# Reshaping a nanobody against an HNH nuclease domain protein

The binder, a nanobody, covers a target surface where helices, short strands and loops meet, offering hydrophobic side chains, exposed backbone and a glutamate. The target is an HNH nuclease domain-containing protein from Pseudomonadota.

Target: MQTTQEQKRLLNCTKPNEITGCLVWTRQTSIDGYGRTMVKEPNGEAHLESAHKASYMAFYGDIPPGKVVRQGCGNSLCINPEHLELVVAAKQRA

Starting binder: QVQLVESGGGSVQAGGSLRLSCAASGRPSRIIRTAWFRQAPGKERENVAVISRFIPMTYYAESVKGRFTISRDNAKNTVYLQMNSLKPEDTAVYYCAAAVRPSPDRYDERIYDYWGQGTQVTVSS

In silico complex, binder last:
């Protein structure tokens, strides 16, 4: 497998759970319990991003409009790309 | 479309070894997870081993731990199952399966989108 530098960086910030298969984030977390990480844009600018969204983009690529990334495993700290699914973004009052 | 072709099956004496290969073609870059399943006569098909494409994770059924090794060669789009210390209970048709959709489940055959035709492994006493 040819792993990119960003993929390696993200994986190095996790501890695997051998029972569930989750790759559990070990670094900064949001108040809501999700992982946070700095993601560098192609233009050199960086921004803070949820770690599971960063993982999805690093392994799969762009997130289609109207979709959000969710852990299918139910662990908000998991960034295992095999556990990340796209779901339709729901409006608060929809 | 993904096509999977198994090879390497055959007959061997108990205690022997075989190496199965699963070659992927068509659009193998879509594969995120590959597994080996087996089905003995009169039994349900069962998971044997699983390998992730992106991360260094493998899983084995308890009955084969320590004897079987799953591995991959991404340049050849091929996944292998090295089967050592074979027992008559390992006699089955072995199937390669590939998942192209994420799932937290690794073992349920229903999460695997593409299947090979199977290769027979026979272990005699």
């Amino acid at each position: 497998m040819q792993t990119t530098q960003e993929q390696k960086r993200l994986l190095n910030c996790t501890k695997p759970n051998e029972i569930t298969g989750c790759l559990v984030w070990t670094r900064q977390t949001s108040i809501d319990g999700y992982g946070r990480t700095m993601v560098k844009e192609p233009n050199g600018e960086a921004h803070l991003e949820s770690a599971h969204k960063a993982s999805y983009m690093a392994f799969y690529g762009d997130i289609p409009p109207g979709k959000v990334v969710r852990q299918g495993c139910g662990n908000s700290l998991c960034i295992n790309p095999e556990h990340l699914e796209l779901v339709v973004a729901a409006k608060q009052r929809a | 479309q993904v096509q999977l072709v198994e090879s390497g099956g055959g007959s061997v004496q108990a205690g022997g070894s075989l190496r199965l290969s699963c070659a992927a073609s068509g659009r193998p870059s879509r594969i995120i997870r590959t597994a080996w399943f087996r089905q003995a006569p009169g039994k349900e098909r069962e998971n044997v081993a699983v390998i992730s494409r992106f991360i260094p994770m493998t899983y084995y059924a308890e009955s084969v731990k320590g004897r079987f090794t799953i591995s991959r060669d991404n340049a050849k789009n091929t996944v292998y199952l090295q089967m050592n210390s074979l027992k008559p209970e390992d006699t089955a048709v072995y199937y390669c399966a590939a998942a192209v959709r994420p799932s937290p489940d690794r073992y349920d055959e229903r999460i695997y989108d593409y299947w090979g035709q199977g290769t027979q492994v026979t272990v005699s006493s």

Numbering runs sequentially along each chain, not by an antibody scheme. All structures and outcomes here are computed, not measured in an assay. Each mutant alters the binder in the template, the best design so far.

## Mutant 1

CDR3's S103 and R106 hydrogen-bond to the backbone of target E82 and I19, respectively. Does S103->G + R106->Y hurt or help binding?

Result: It hurts predicted binding badly. No reliable pose emerges. Glycine may loosen the loop, while tyrosine may miss arginine's backbone bond.

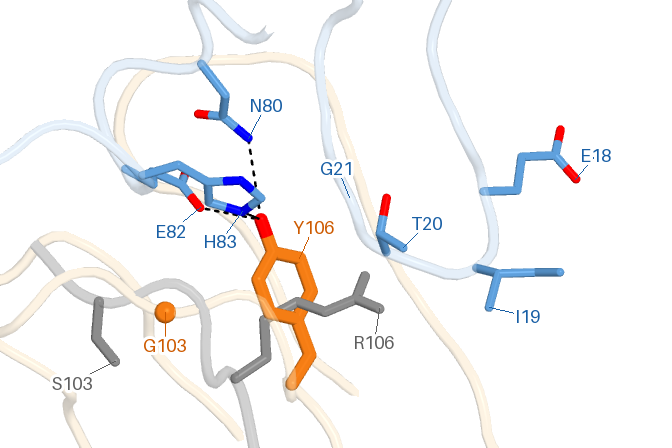
S103->G + R106->Y near target I19 and E82, with old side chains gray, new ones orange and target residues blue. In every panel, a dashed line is a polar contact in that particular model; the description keeps to bonds found in a majority of the models.

## Mutant 2

In CDR2, R53 grazes target E82, and F54 rests against target F59, Y60 and P81. What does R53->H + F54->M do to binding?

Result: It enhances predicted binding and becomes the template. H53 grazes target M1 and E82, while M54 keeps phenylalanine's partners and adds E82. Binder I55 gains target F59, and binder P102 loses target L84. Flexible methionine may fit more comfortably, though either mutation could be responsible.

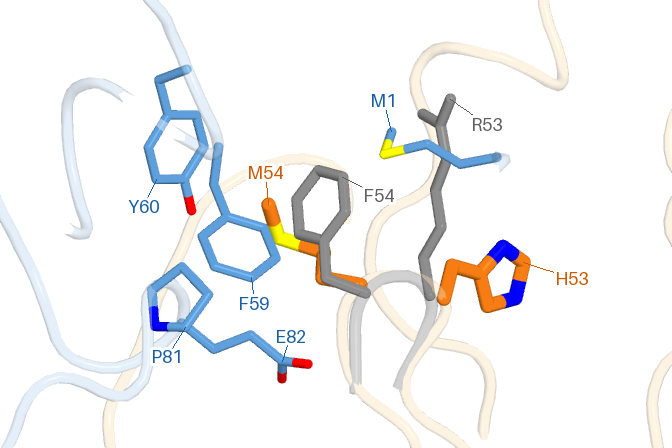
R53->H + F54->M beside target M1, F59, Y60, P81 and E82.

## Mutant 3

CDR3's P104 lies against target G72, C73 and H83, and R106 bonds to the target's E18 and I19 backbone. Is P104->I + R106->Y an upgrade?

Result: No, it's a steep predicted downgrade. I104 keeps proline's partners, while Y106 touches target G21 and hydrogen-bonds to N80 and H83. These new bonds apparently cannot make up for losing arginine's backbone grip, proline's rigidity, or both.

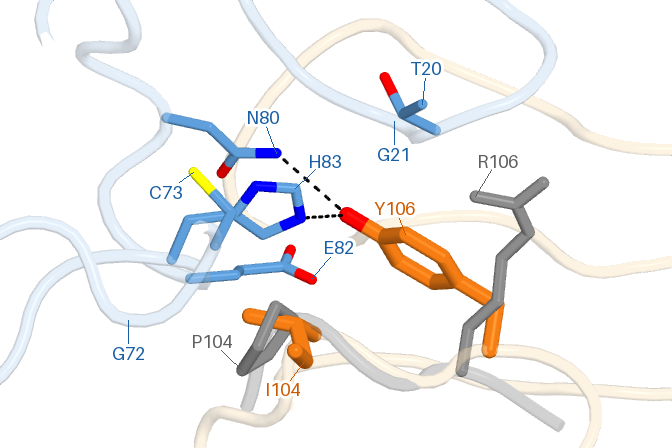
P104->I + R106->Y near target G21, G72, C73, N80 and H83.

## Mutant 4

M54 contacts target F59, Y60, P81 and E82, while CDR3's I111 has no lasting contact. Does binding get worse or better with M54->L + I111->V?

Result: Better, the prediction says, so both mutations carry forward. L54 keeps the hydrophobic partners and drops E82, and V111 makes no stable contact. Leucine may fill the patch with less flexibility, though its effect is not isolated.

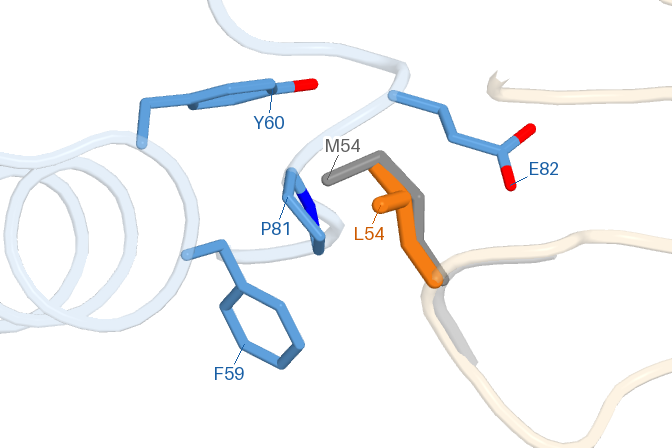
M54->L against target F59, Y60, P81 and E82.

## Mutant 5

Target E82 forms a salt bridge with CDR1's R33 and a hydrogen bond with CDR2's S52. Binder R106 bonds to the target's E18, I19 and T20 backbone. Does R33->N + S52->Q + R106->K hurt or help?

Result: It hurts predicted binding severely, leaving the pose uncertain. Asparagine cannot form the salt bridge, glutamine may crowd the glutamate, and lysine lacks arginine's broad hydrogen-bonding group.

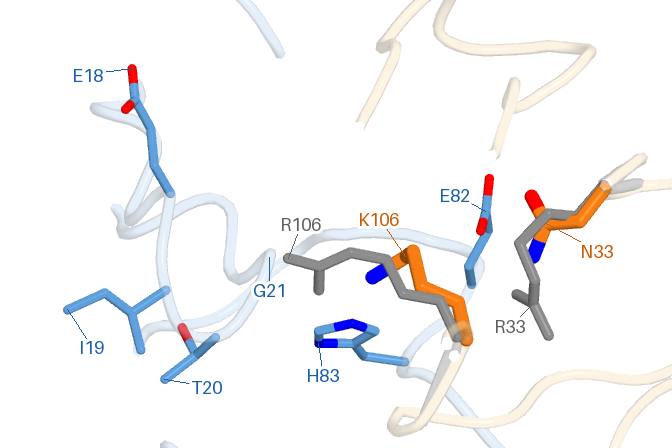
R33->N + R106->K overlaid on the template's pose, near target E18, I19, T20 and E82.

## Mutant 6

CDR3's P102 sits against target E82, and R106 holds the target's E18–T20 backbone. What does P102->L + R106->A do to binding?

Result: It greatly impairs predicted binding. No dependable pose appears. Alanine cannot supply arginine's hydrogen bonds, and removing proline may unsettle the loop.

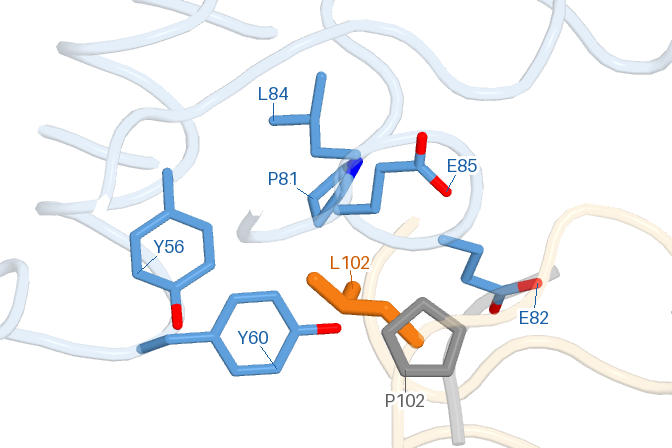
P102->L near target Y60, P81, E82 and L84.

## Mutant 7

L54 contacts target F59, Y60 and P81, while I55 contacts target L11, L23, F59 and P81. Is L54->V + I55->T an upgrade?

Result: No, it's a large predicted downgrade. V54 trades target Y60 for E82, and T55 keeps only P81. A shorter side chain beside a polar one probably covers this hydrophobic patch poorly.

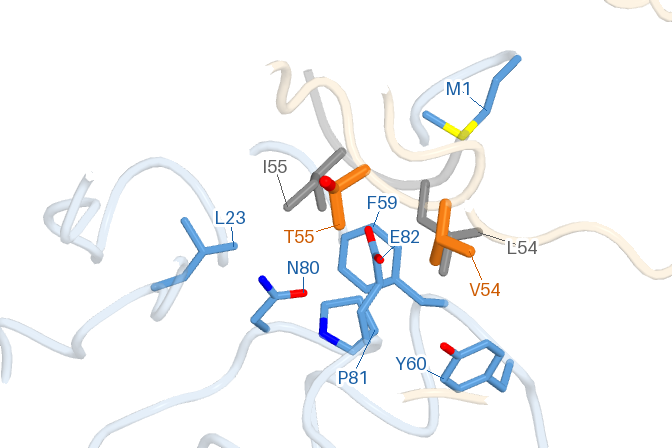
L54->V + I55->T facing target L23, F59, Y60 and P81.

## Mutant 8

R33 pairs with target E82's charge, and S103 bonds to its backbone. Does binding get worse or better with R33->Y + S103->E?

Result: Much worse, as modelled, with no convincing pose. Removing a positive charge and adding a negative one near the target's glutamate is a plausible cause.

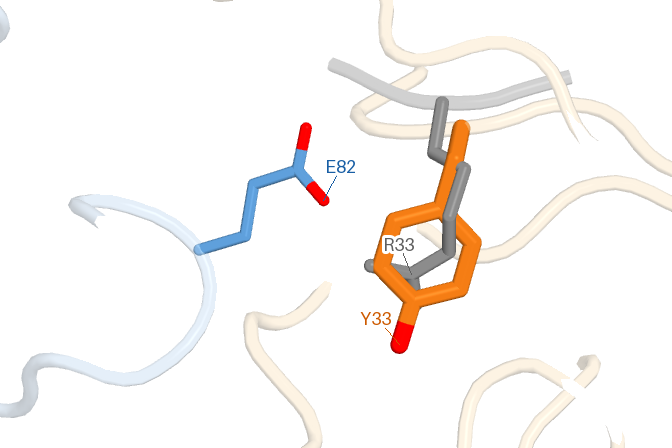
R33->Y beside target E82.

## Mutant 9

R33 makes the salt bridge to target E82, and R106 bonds to the target's E18–T20 backbone. Does R33->K + R106->S hurt or help?

Result: It hurts predicted binding heavily. K33 and S106 merely brush target E82, although binder M57 gains target G21. Lysine keeps the charge but not the bridge, suggesting that arginine's reach and shape matter. Serine seems too short for the backbone bonds.

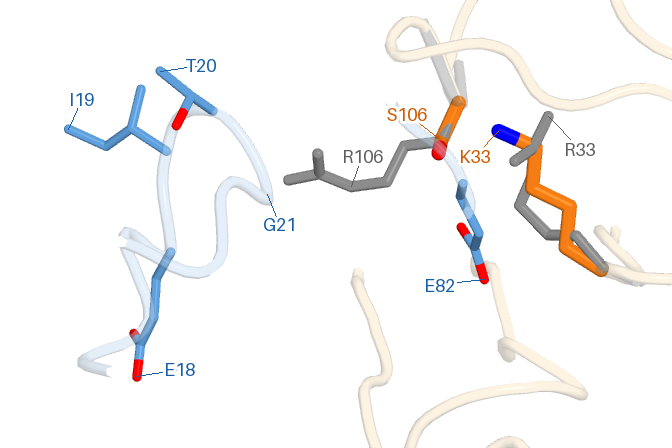
R33->K + R106->S near target E18, I19, T20 and E82.

## Mutant 10

S52 bonds to target E82, P104 meets target G72, C73 and H83, and R106 holds the target's E18–T20 backbone. What does S52->G + P104->I + R106->Y do?

Result: It sharply impairs predicted binding. The CDR3 pair already fared poorly in mutant 3, and here even the pose is uncertain, perhaps because serine's hydroxyl is also gone.

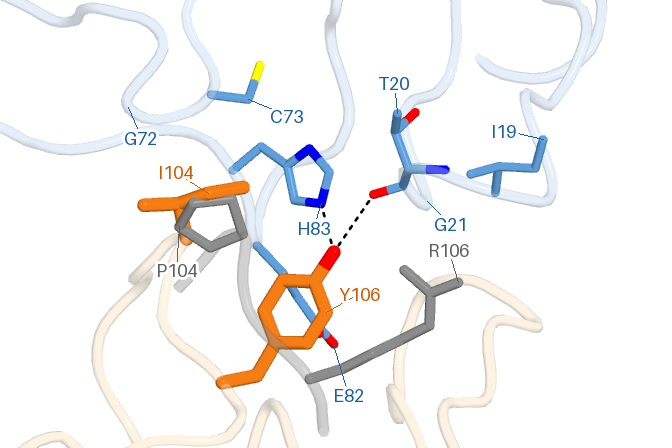
P104->I + R106->Y near target I19, T20, G72, C73 and H83.

## Mutant 11

S52 hydrogen-bonds to target E82, while CDR2's Y59 skims target G21 and N80. Is S52->I + Y59->L an upgrade?

Result: No, it's a major predicted downgrade, without a trustworthy pose. Isoleucine probably puts nonpolar bulk where the glutamate needs a hydrogen-bond donor, though losing tyrosine may contribute.

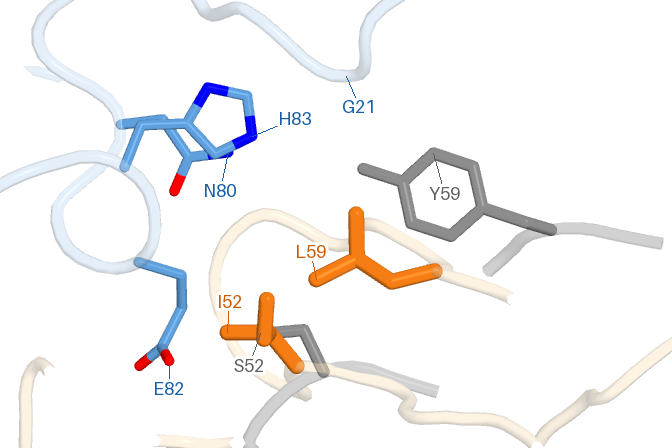
S52->I + Y59->L near target G21, N80, E82 and H83.

## Mutant 12

P102 touches target E82, and R106 bonds to the target's E18–T20 backbone. Does binding get worse or better with P102->R + R106->K?

Result: Far worse, by prediction. R102 contacts target Y60 and E82 and bonds to L84's backbone. K106 keeps the bonds to I19 and T20 but loses E18, while binder M57 gains target P16 and G21. These contacts hardly explain the drop, so lost loop rigidity may be involved.

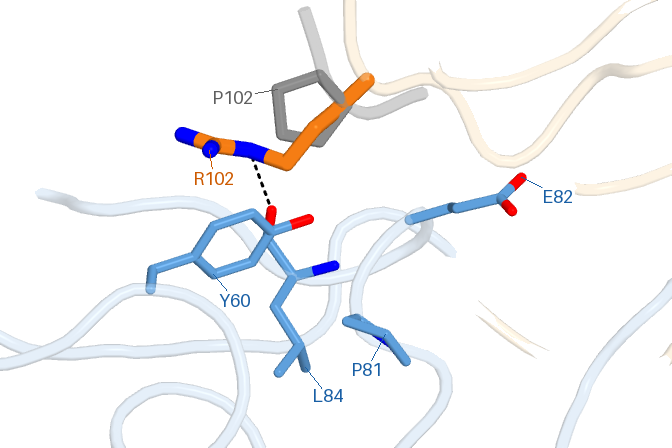
P102->R beside target Y60, P81, E82 and L84.

## Mutant 13

R33 forms the salt bridge with target E82, and P102 leans on the same residue. Does R33->S + P102->K hurt or help?

Result: It hurts predicted binding greatly, and no clear pose forms. A positive charge on CDR3 apparently cannot stand in for the combination of CDR1's arginine and the rigid proline.

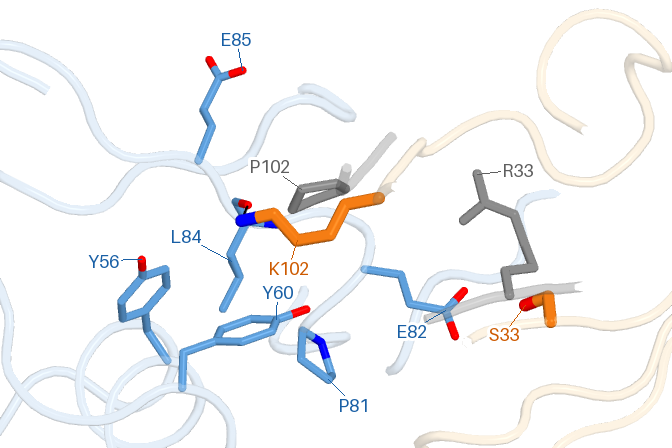
R33->S + P102->K near target Y60, E82 and L84.

## Mutant 14

I55 contacts target L11, L23, F59 and P81, while CDR3's R101 and Y107 make no persistent contact. What does I55->V + R101->D + Y107->T do?

Result: It enhances predicted binding, giving a new template. V55 loses only target L11, and D101 and T107 still make no stable contact. Binder M57 gains target G21, while R106 loses its bond to target T20. Valine, unlike mutant 7's threonine, keeps the position hydrophobic, but the contacts do not explain the gain.

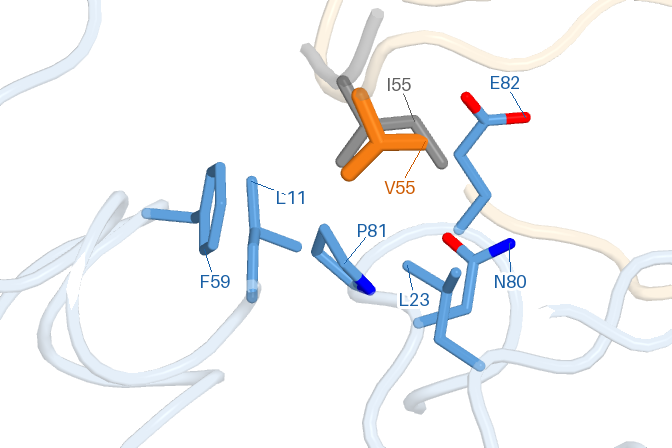
I55->V near target L11, L23, F59 and P81.

## Mutant 15

CDR2's P56 grazes target L11, and P104 rests on target G72, C73 and H83. Is P56->M + P104->R an upgrade?

Result: No, it's a substantial predicted downgrade. M56 has no lasting contact, and R104 keeps target G72 and C73 but loses H83. Replacing both prolines may relax the shapes that fit these loops to the target.

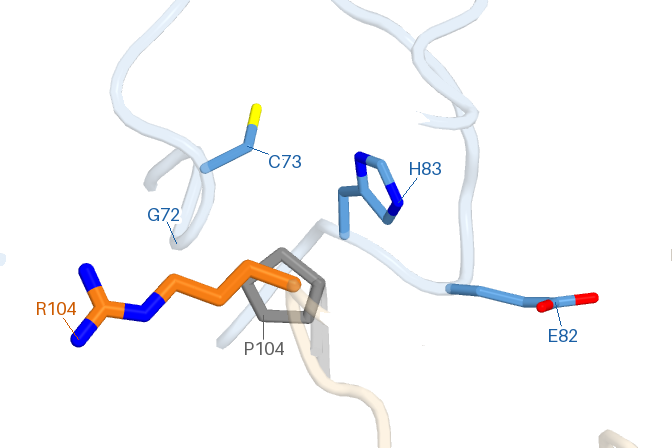
P104->R near target G72, C73 and H83.

## Mutant 16

L54 covers target F59, Y60 and P81, while CDR2's T58 makes no stable contact. Does binding get worse or better with L54->G + T58->A?

Result: Much worse, the model predicts. G54 only brushes target F59, and A58 gains no contact. Removing the leucine side chain probably leaves the hydrophobic patch uncovered.

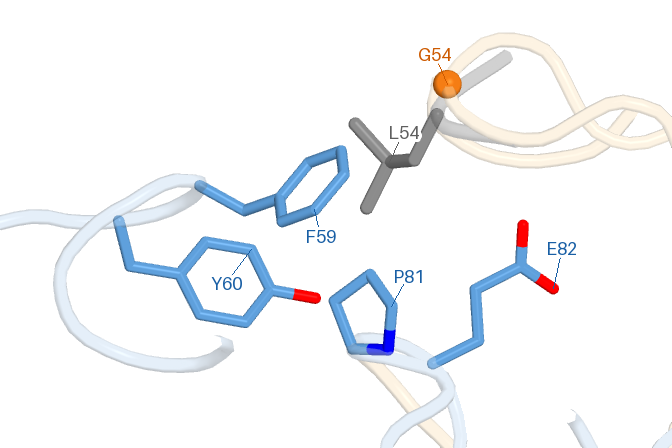
L54->G facing target F59, Y60 and P81.

## What the predictions favor

The best design is mutant 14, which carries R53->H + F54->L + I55->V + R101->D + Y107->T + I111->V. Its interface is modelled confidently, and its predicted binding is far better than the starting binder's.

Final binder: QVQLVESGGGSVQAGGSLRLSCAASGRPSRIIRTAWFRQAPGKERENVAVISHLVPMTYYAESVKGRFTISRDNAKNTVYLQMNSLKPEDTAVYYCAAAVDPSPDRTDERVYDYWGQGTQVTVSS

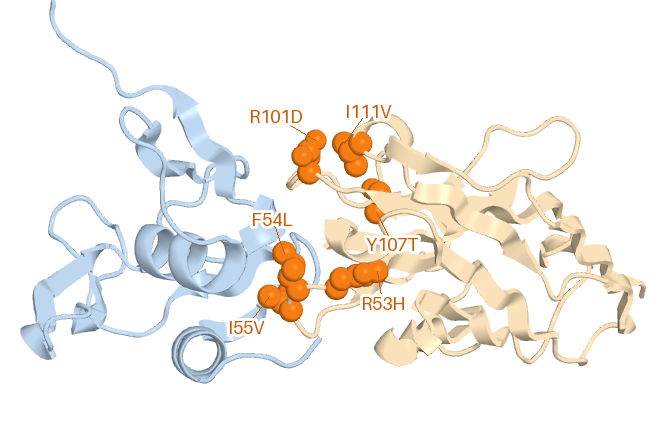
The final complex, with the target pale blue, the binder pale orange and side chains that differ from the start as orange spheres.

Because mutations always come in groups, individual preferences are inferences. The predictions favor surrounding target E82 with binder R33's salt bridge, S52's small hydrogen-bonding side chain, S103's backbone bond and P102's ring. They also favor keeping binder P104 against target G72, C73 and H83, and a long arginine at 106 to reach the target backbone around E18.

On CDR2, they favor hydrophobic side chains: leucine at 54 for target F59, Y60 and P81, valine at 55 for L23, F59 and P81, and methionine at 57 for G21 and L23.

Avoid replacing R33 or R106, even with lysine, losing the serine at 52, or removing the prolines at 102 and 104. Likewise, avoid shrinking position 54 below leucine or making 55 polar. Every mutant with such a change has much weaker predicted binding, even when it forms new contacts.